The target is small ribosomal subunit protein bS18 from Actinomycetes.

Target sequence: MAPNPKGARKGVRTPRRKTNPLTARGITEVDWKDVTLLRTFISDRGKIRARRVTGLTGQQQRRVAVAIRNAREMALLPYPNSGRG

Starting nanobody, numbered sequentially along the chain: QVQLVESGGGLVQTGDSLRLSCAASGRTFSIRVMGWFRQAPGKERELVAAIHVRTGNTYYADFAKGRFTISRDNAKNMLYLRMSSLKPEDTAVYYCAAITERRRTWRPEEYKYWGQGTQVTVSS

Backbone model:
């Protein structure tokens, strides 16, 4: 059997590509009225960006999603654009 | 099924206050959100302020914060915008608008009903 003397993991664990933007800015509560902030978590097609992109904790991601829904109900943020798959 | 009529516009001077009113009629029970928009000549219509009928939550555009107050009288189906410290750049036609019944959740909420507008002119 061919030896593998360097059996270290082949994939390098990439460091977190993005600092948690809420923690970096000292934001502890997510405000649905902060449309500028919330829009940074929405794609060009109006979808809420996935956690791997946002860098948020699970709890923060859930709070952001609720805030975005509230803002959408006030017509402040877009819903997903159905025209692009 | 919803009609909106604005009133209270006029010519005022810089620094003055003015209260706009909007009377809603028709299927007013279906209104979920009301808002004030404005449009200056050659500019796009922009949101000034909005209020959620059920929760009372309010939203203000940056230029309106601290100077304008949106409020609603549920019993009379009246929407108000109190504008203070008025500036010439506030000169515009002001529109009352409403979002009724929720569309499908993936569809955008939109202001479906609009008033005719009321002119506000702020002179130097």
């Amino acid at each position: 059997m061919a030896p593998n003397p360097k059996g270290a993991r082949k994939g390098v664990r990439t460091p977190r590509r993005k600092t948690n933007p809420l923690t970096a800015r000292g934001i502890t509560e997510v405000d649905w009225k902060d449309v500028t902030l919330l829009r940074t978590f929405i794609s060009d097609r109006g979808k809420i960006r996935a956690r791997r992109v946002t860098g948020l904790t699970g709890q923060q991601q859930r709070r952001v999603a609720v805030a975005i829904r509230n803002a959408r109900e006030m017509a402040l943020l877009p819903y997903p654009n159905s025209g692009r798959g | 099924q919803v009609q909106l009529v604005e009133s209270g516009g006029g010519l005022v001077q810089t620094g003055d206050s003015l209260r706009l009113s909007c009377a809603a009629s028709g299927r007013t029970f279906s209104i979920r959100v009301m808002g004030w928009f404005r449009q200056a000549p050659g500019k796009e219509r922009e949101l000034v302020a909005a209020i959620h009928v059920r929760t009372g939550n309010t939203y203000y555009a940056d230029f309106a914060k601290g100077r304008f107050t949106i409020s609603r009288d549920n019993a009379k189906n009246m929407l108000y915008l109190r504008m203070s410290s008025l500036k010439p750049e506030d000169t515009a036609v002001y529109y009352c608008a409403a979002i009724t019944e929720r569309r499908r959740t993936w569809r955008p909420e939109e202001y479906k009903y609009w008033g005719q507008g009321t002119q506000v002119t702020v002179s130097s």

All structures and binding effects described here are computed, and none has been measured.

The first candidate makes the replacement V33Q in the nanobody's CDR1, and the result is a large predicted loss. The valine only grazes target E73 and M74, yet with glutamine the complex cannot be modelled reliably. A longer, polar side chain may fit poorly beside the methionine. The starting design remains the current lead.

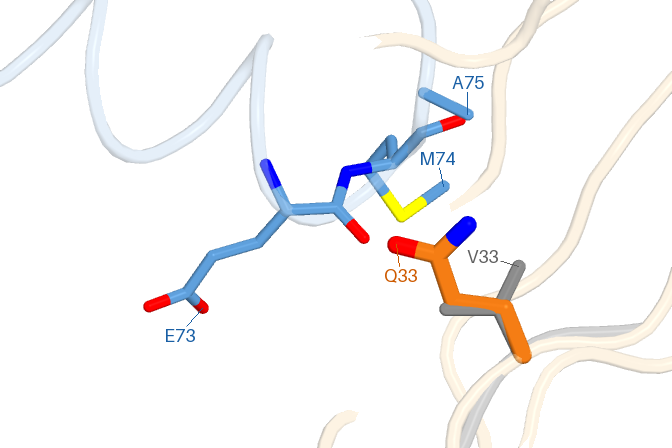
V33Q laid onto the earlier pose near target E73, M74 and A75, with the old side chain gray, the new one orange and target residues blue. Dashes in these pictures mark polar contacts in a single prediction; the text follows the consensus of the predictions, so the two can differ.

With Y59R in CDR2, the nanobody is predicted to bind much more weakly. The tyrosine lies against target W32, K33, V35 and L76, while the arginine version finds no dependable binding mode. This mostly hydrophobic patch probably suits a broad ring better than a flexible charged chain, especially with the target's lysine nearby.

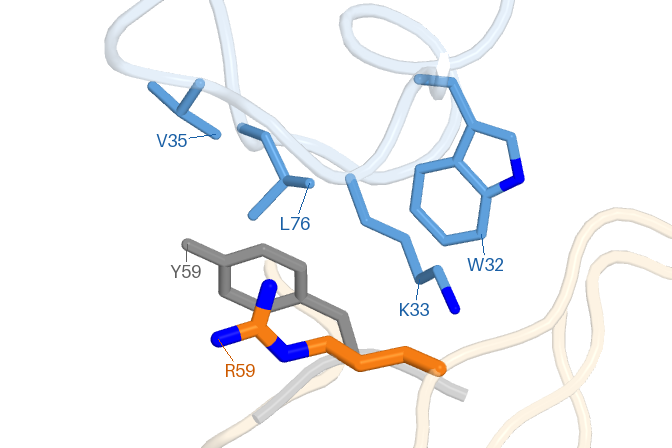
Y59R with target W32, K33, V35 and L76.

Combining I51P and N57G in CDR2 gives a far poorer predicted binder. In the current lead, I51 brushes target M74 and N57 rests against target W32; after the change, the nanobody's placement is uncertain. Proline restricts the backbone and glycine loosens it, so either could disturb the loop.

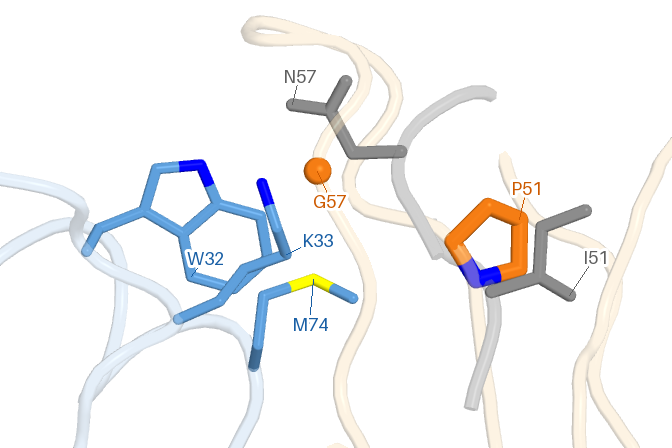
N57G and I51P with target W32, K33 and M74.

The next candidate pairs Y59P in CDR2 with W106Y in CDR3 and is far inferior by the score. No trustworthy complex emerges. Proline removes the ring that covers target W32, K33, V35 and L76, whereas W106 has no consistent target contact at this stage. That makes position 59 the likelier cause, though the pair is not separated.

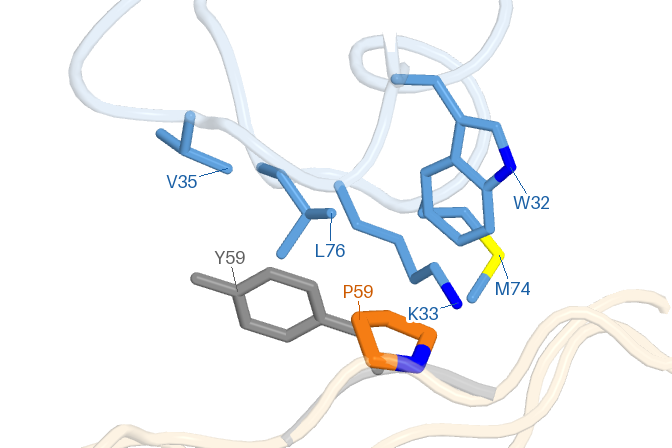
Y59P laid onto the earlier pose, with target W32, K33, V35, M74 and L76.

I99Y, in CDR3, brings a large predicted gain. Isoleucine hardly reaches target A75, but tyrosine settles against it. Alanine's small side chain leaves room for a bulky neighbor, and the ring plausibly fills that space, outweighing the lost contact between binder P108 and target Y79. This candidate becomes the current lead.

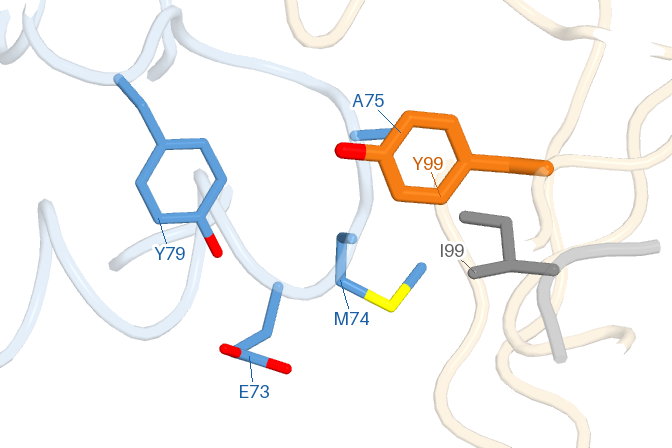
I99Y with target E73, M74, A75 and Y79.

Replacing the CDR1 valine with histidine, V33H, makes a much poorer predicted binder. In the current lead V33 sits firmly against target M74, and the histidine version has no reliable placement. Like glutamine, histidine is larger and more polar than valine, and either property could be unwelcome here.

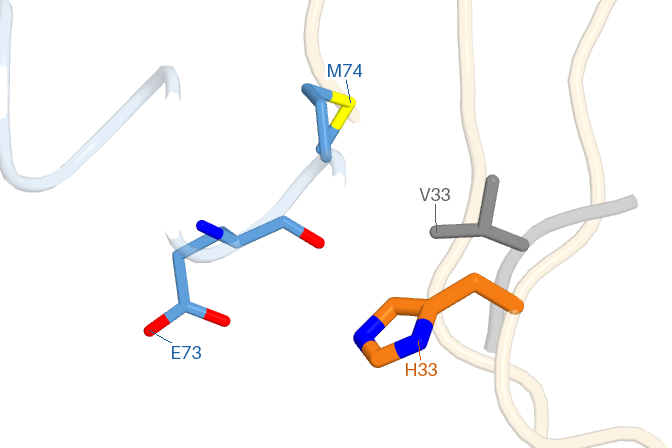
V33H with target E73 and M74.

A candidate carrying R32G in CDR1 and R102V in CDR3 is predicted to bind far more weakly. Both arginines form salt bridges with target E73, and R102 also hydrogen-bonds to target Y79 and lies against it. Without them, no convincing complex is found. Stripping positive charge from around the glutamate is a likely reason, but each arginine's share is unknown.

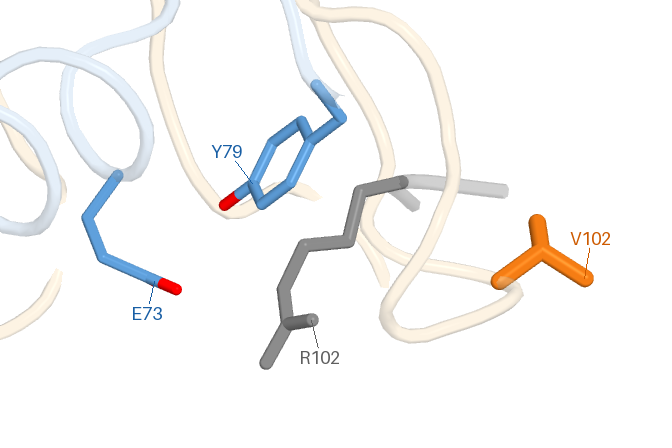
R102V laid onto the earlier pose, with target E73 and Y79.

H52N in CDR2, together with the reversion Y99I, produces a large predicted loss. Asparagine keeps the histidine's contact with target M74, but isoleucine again falls short of target A75. The nanobody shifts: its E109 meets target A75 and Y79, while R32 and R102 lose their salt bridges to target E73 and R102 loses its hydrogen bond to target Y79. Giving up the tyrosine may be explanation enough, so little can be concluded about N52.

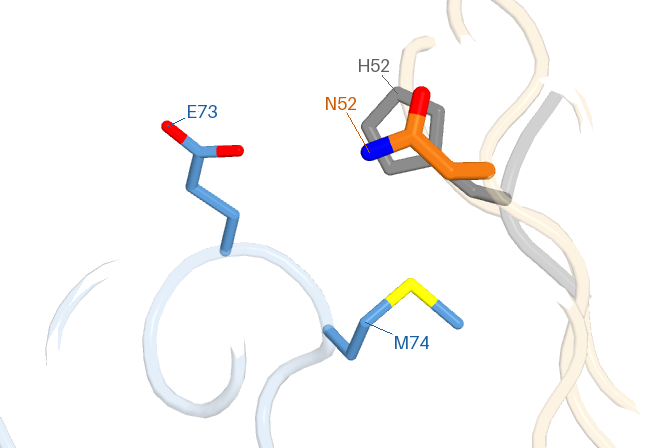
H52N with target E73 and M74.

Y99I combined with E101D, both in CDR3, is also far inferior by the score. Neither acid at 101 makes a lasting target contact, and the hold of position 99 on target A75 fades. In a shifted pose, binder W106 rests on A75 and forms a backbone hydrogen bond with it, while binder Y111 leaves it. Binder R32 trades its salt bridge with target E73 for a hydrogen bond to that residue's backbone. The missing ring is again the natural suspect, and the current lead keeps Y99.

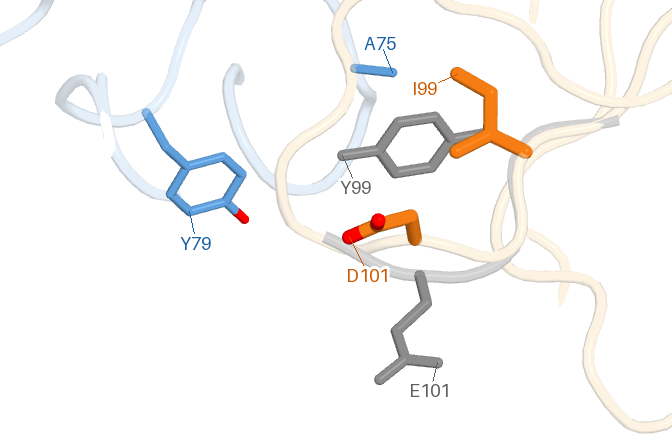
Y99I and E101D with target A75 and Y79.

With R104S and R107P in CDR3, the nanobody is predicted to bind more tightly. R104 only skims target P80, N81 and S82, whereas serine fits against N81. Position 107 has no steady target contact with either residue in this comparison. Nearby, binder R103 gains a backbone-to-backbone hydrogen bond with target Y79 and binder W106 meets target R39 and P78, although the salt bridge from binder R32 to target E73 goes. A smaller side chain and a stiffer backbone may together seat the loop more closely. Both replacements enter the current lead.

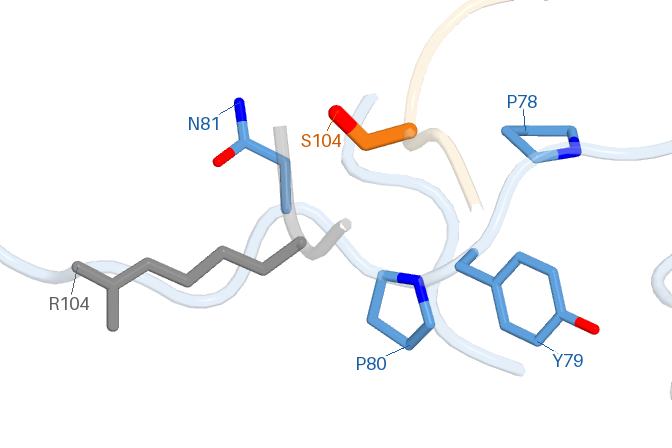
R104S, with the old binder laid onto the new pose, beside target P78, Y79, P80 and N81.

Two conservative replacements, V33I in CDR1 and Y99F in CDR3, add up to a large predicted loss. V33 and Y99 contact target M74 and A75 respectively, and the new candidate cannot be placed with confidence. Isoleucine's extra carbon might crowd the site, or the tyrosine's hydroxyl might matter; the contacts do not settle which.

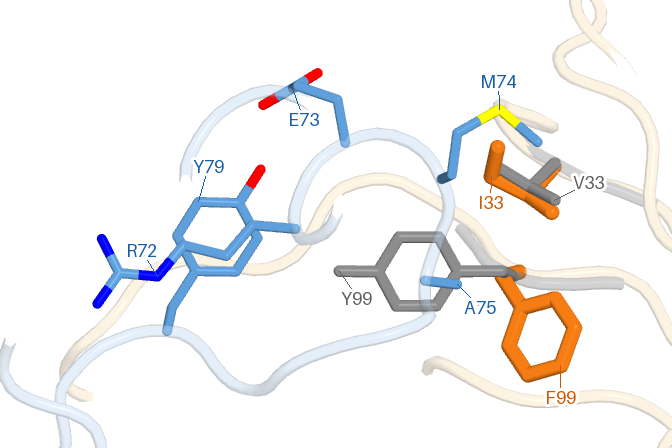
V33I and Y99F laid onto the earlier pose, with target R72, E73, M74, A75 and Y79.

I51L in CDR2 with R102Y in CDR3 yields a far poorer predicted binder. Position 51 stays in marginal contact with target M74. Tyrosine at 102 cannot form the salt bridge to target E73, loses the hydrogen bond to target Y79 and only grazes that ring. Binder R103's backbone bond to Y79 disappears too, as do binder W106's contacts with target R39 and P78. This suggests that the basic residue at 102 helps anchor the loop, although I51L may contribute to the loss.

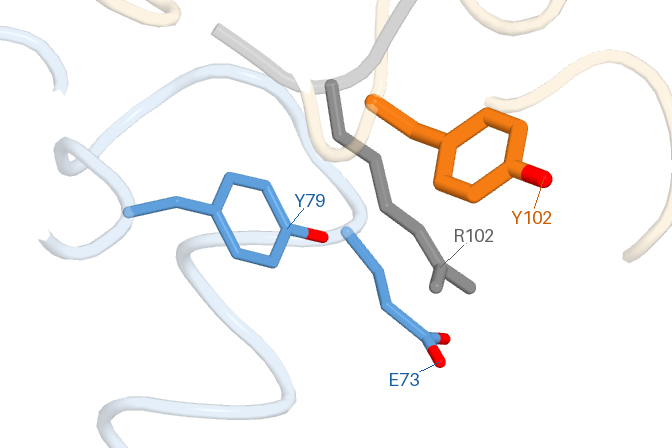
R102Y with target E73 and Y79.

The charge reversal E101R in CDR3 is inferior by the score. Neither side chain engages the target consistently, but the neighboring R102 loses its salt bridge to target E73 and its contacts with target Y79. A new hydrogen bond from the backbone of binder T58 to target K33 apparently does not compensate. The effect looks indirect, perhaps because another positive charge beside R102 and R103 rearranges the loop.

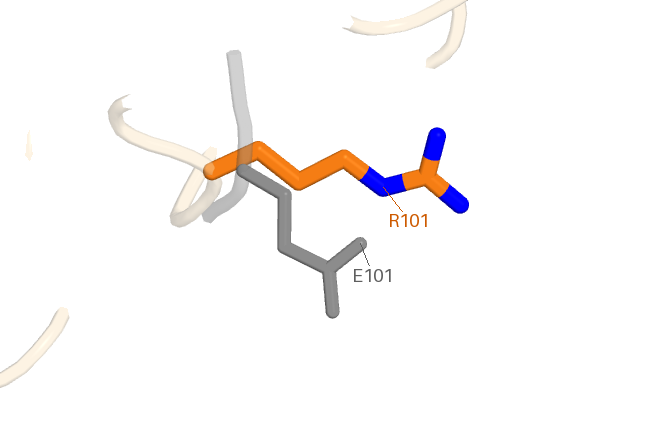
E101R, with no target residue close enough to be drawn.

Next come N57F in CDR2 and E110A in CDR3, which make a better predicted binder. The asparagine's contact with target W32 gives way to a faint one between phenylalanine and target M74, and position 110 has no regular target contact before or after. These contacts do not explain the gain, and neither replacement can be credited alone. Both are carried into the current lead.

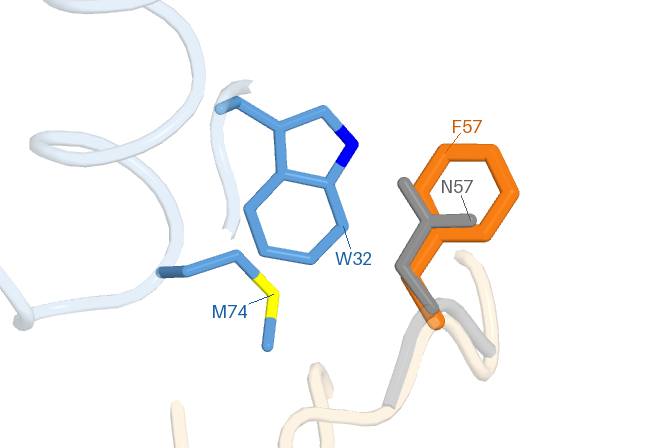
N57F with target W32 and M74.

The candidate with V33Y in CDR1 and T58L in CDR2 is predicted to bind much more weakly. V33 now nestles against both target M74 and A75, while T58 lightly touches target W32, K33 and M74. The altered nanobody has no dependable pose. A tyrosine is probably too large for the valine's place, though an effect of T58L cannot be excluded.

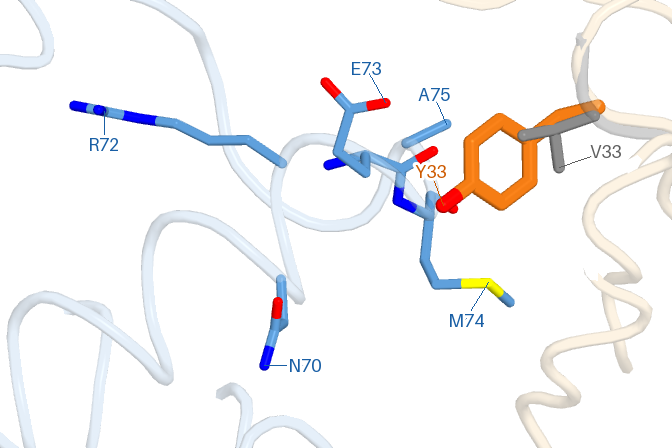
V33Y laid onto the earlier pose, with target N70, R72, E73, M74 and A75.

R102K in CDR3 leaves predicted binding about the same. Lysine preserves the salt bridge with target E73 and still lies along target Y79, giving up only the hydrogen bond to it. A positive charge on a long chain therefore seems to matter more than that bond. The current lead retains arginine.

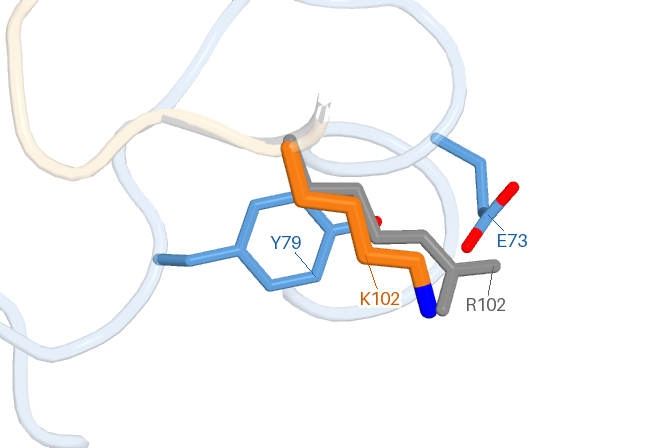
R102K with target E73 and Y79.

Shrinking the CDR1 valine with V33A causes a large predicted loss. The close fit against target M74 and A75 is reduced to glancing contact with E73 and M74. Binder R32 regains its salt bridge to target E73 and binder Y111 hydrogen-bonds to the backbone of target M74, without making up the difference. Since both larger and smaller residues fare badly, the site appears closely matched to valine.

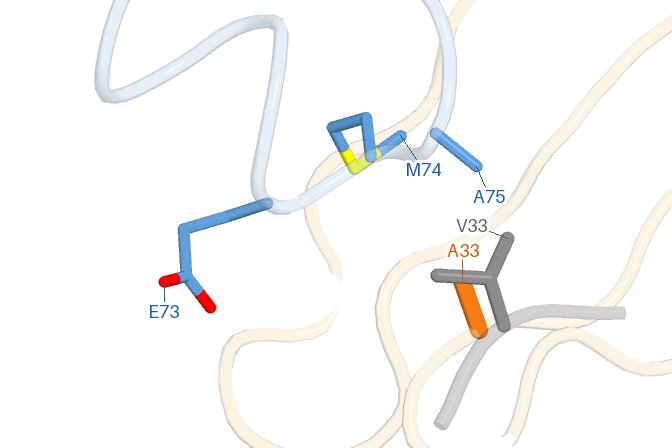
V33A with target E73, M74 and A75.

H52D in CDR2 is far inferior by the score. Histidine leans on target M74, and with aspartate no reliable complex is obtained. Neutral asparagine kept that contact earlier, so the negative charge may be the problem, lying next to a hydrophobic methionine and near target E73.

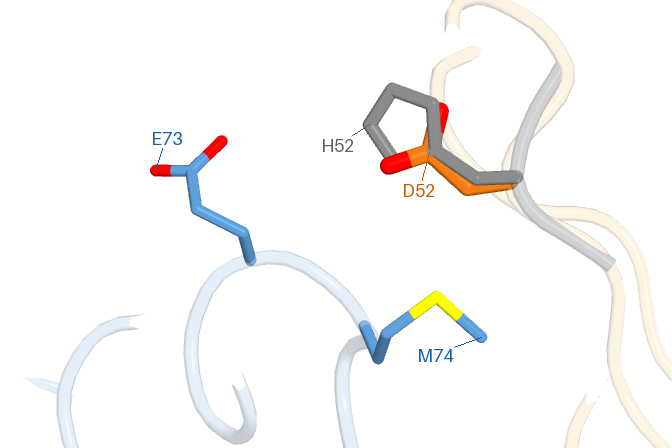
H52D laid onto the earlier pose, with target E73 and M74.

Y59T in CDR2 plus R102I in CDR3 gives a much poorer predicted binder, whose position on the target is unresolved. Threonine lacks the ring that spans target W32, K33, V35 and L76, and isoleucine lacks the charge and reach that engage target E73 and Y79. Either change could account for the loss.

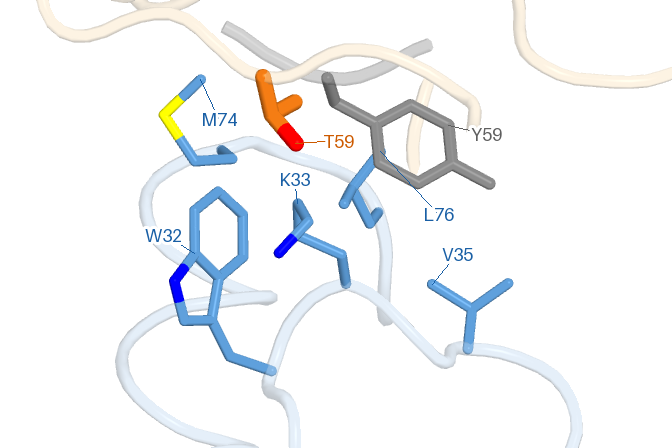
Y59T with target W32, K33, V35, M74 and L76.

The best design overall carries N57F, I99Y, R104S, R107P and E110A. It is predicted to bind far more tightly than the starting nanobody, and its interface is modelled with confidence.

Final sequence: QVQLVESGGGLVQTGDSLRLSCAASGRTFSIRVMGWFRQAPGKERELVAAIHVRTGFTYYADFAKGRFTISRDNAKNMLYLRMSSLKPEDTAVYYCAAYTERRSTWPPEAYKYWGQGTQVTVSS

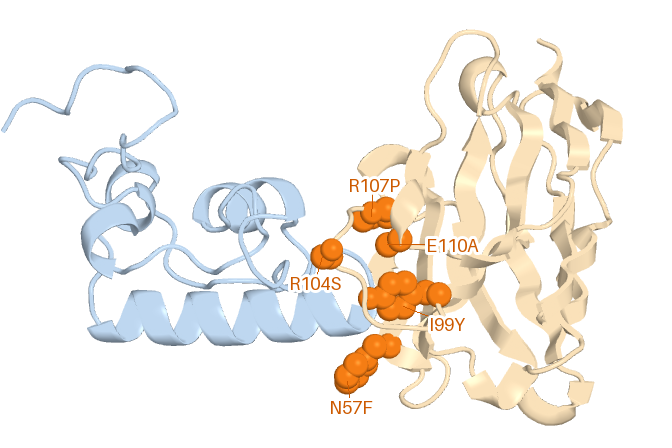
The whole final complex, with the target pale blue, the binder pale orange and the side chains that differ from the start as orange spheres.

The predictions favor a binder that fits closely around the target stretch from E73 to N81 and covers the adjoining patch at W32. At target M74 and A75, they favor a compact hydrophobic valine at binder position 33, histidine at 52 against M74, and tyrosine at 99 alongside Y111 against A75. Tyrosine at 99 is the only gain traced to a single replacement. Binder Y59 supplies a broad aromatic face for target W32, K33, V35 and L76, and position 102 is best served by arginine or lysine, which pairs with target E73 and lies along Y79.

In the rest of CDR3, the predictions favor serine at 104 and proline at 107 as a pair. In the final model, S104 meets target N81, P107 meets L76, the backbone of R103 bonds to Y79, and W106 rests on R39, L77 and P78. F57 and A110 are likewise favored together, for reasons that remain unclear.

The predictions argue against changing the size or polarity of binder position 33, removing the ring at 59 or 99, and placing an acid at 52 or an arginine at 101. Uncharged residues at 102 also look unfavorable, although each was tried only alongside another replacement.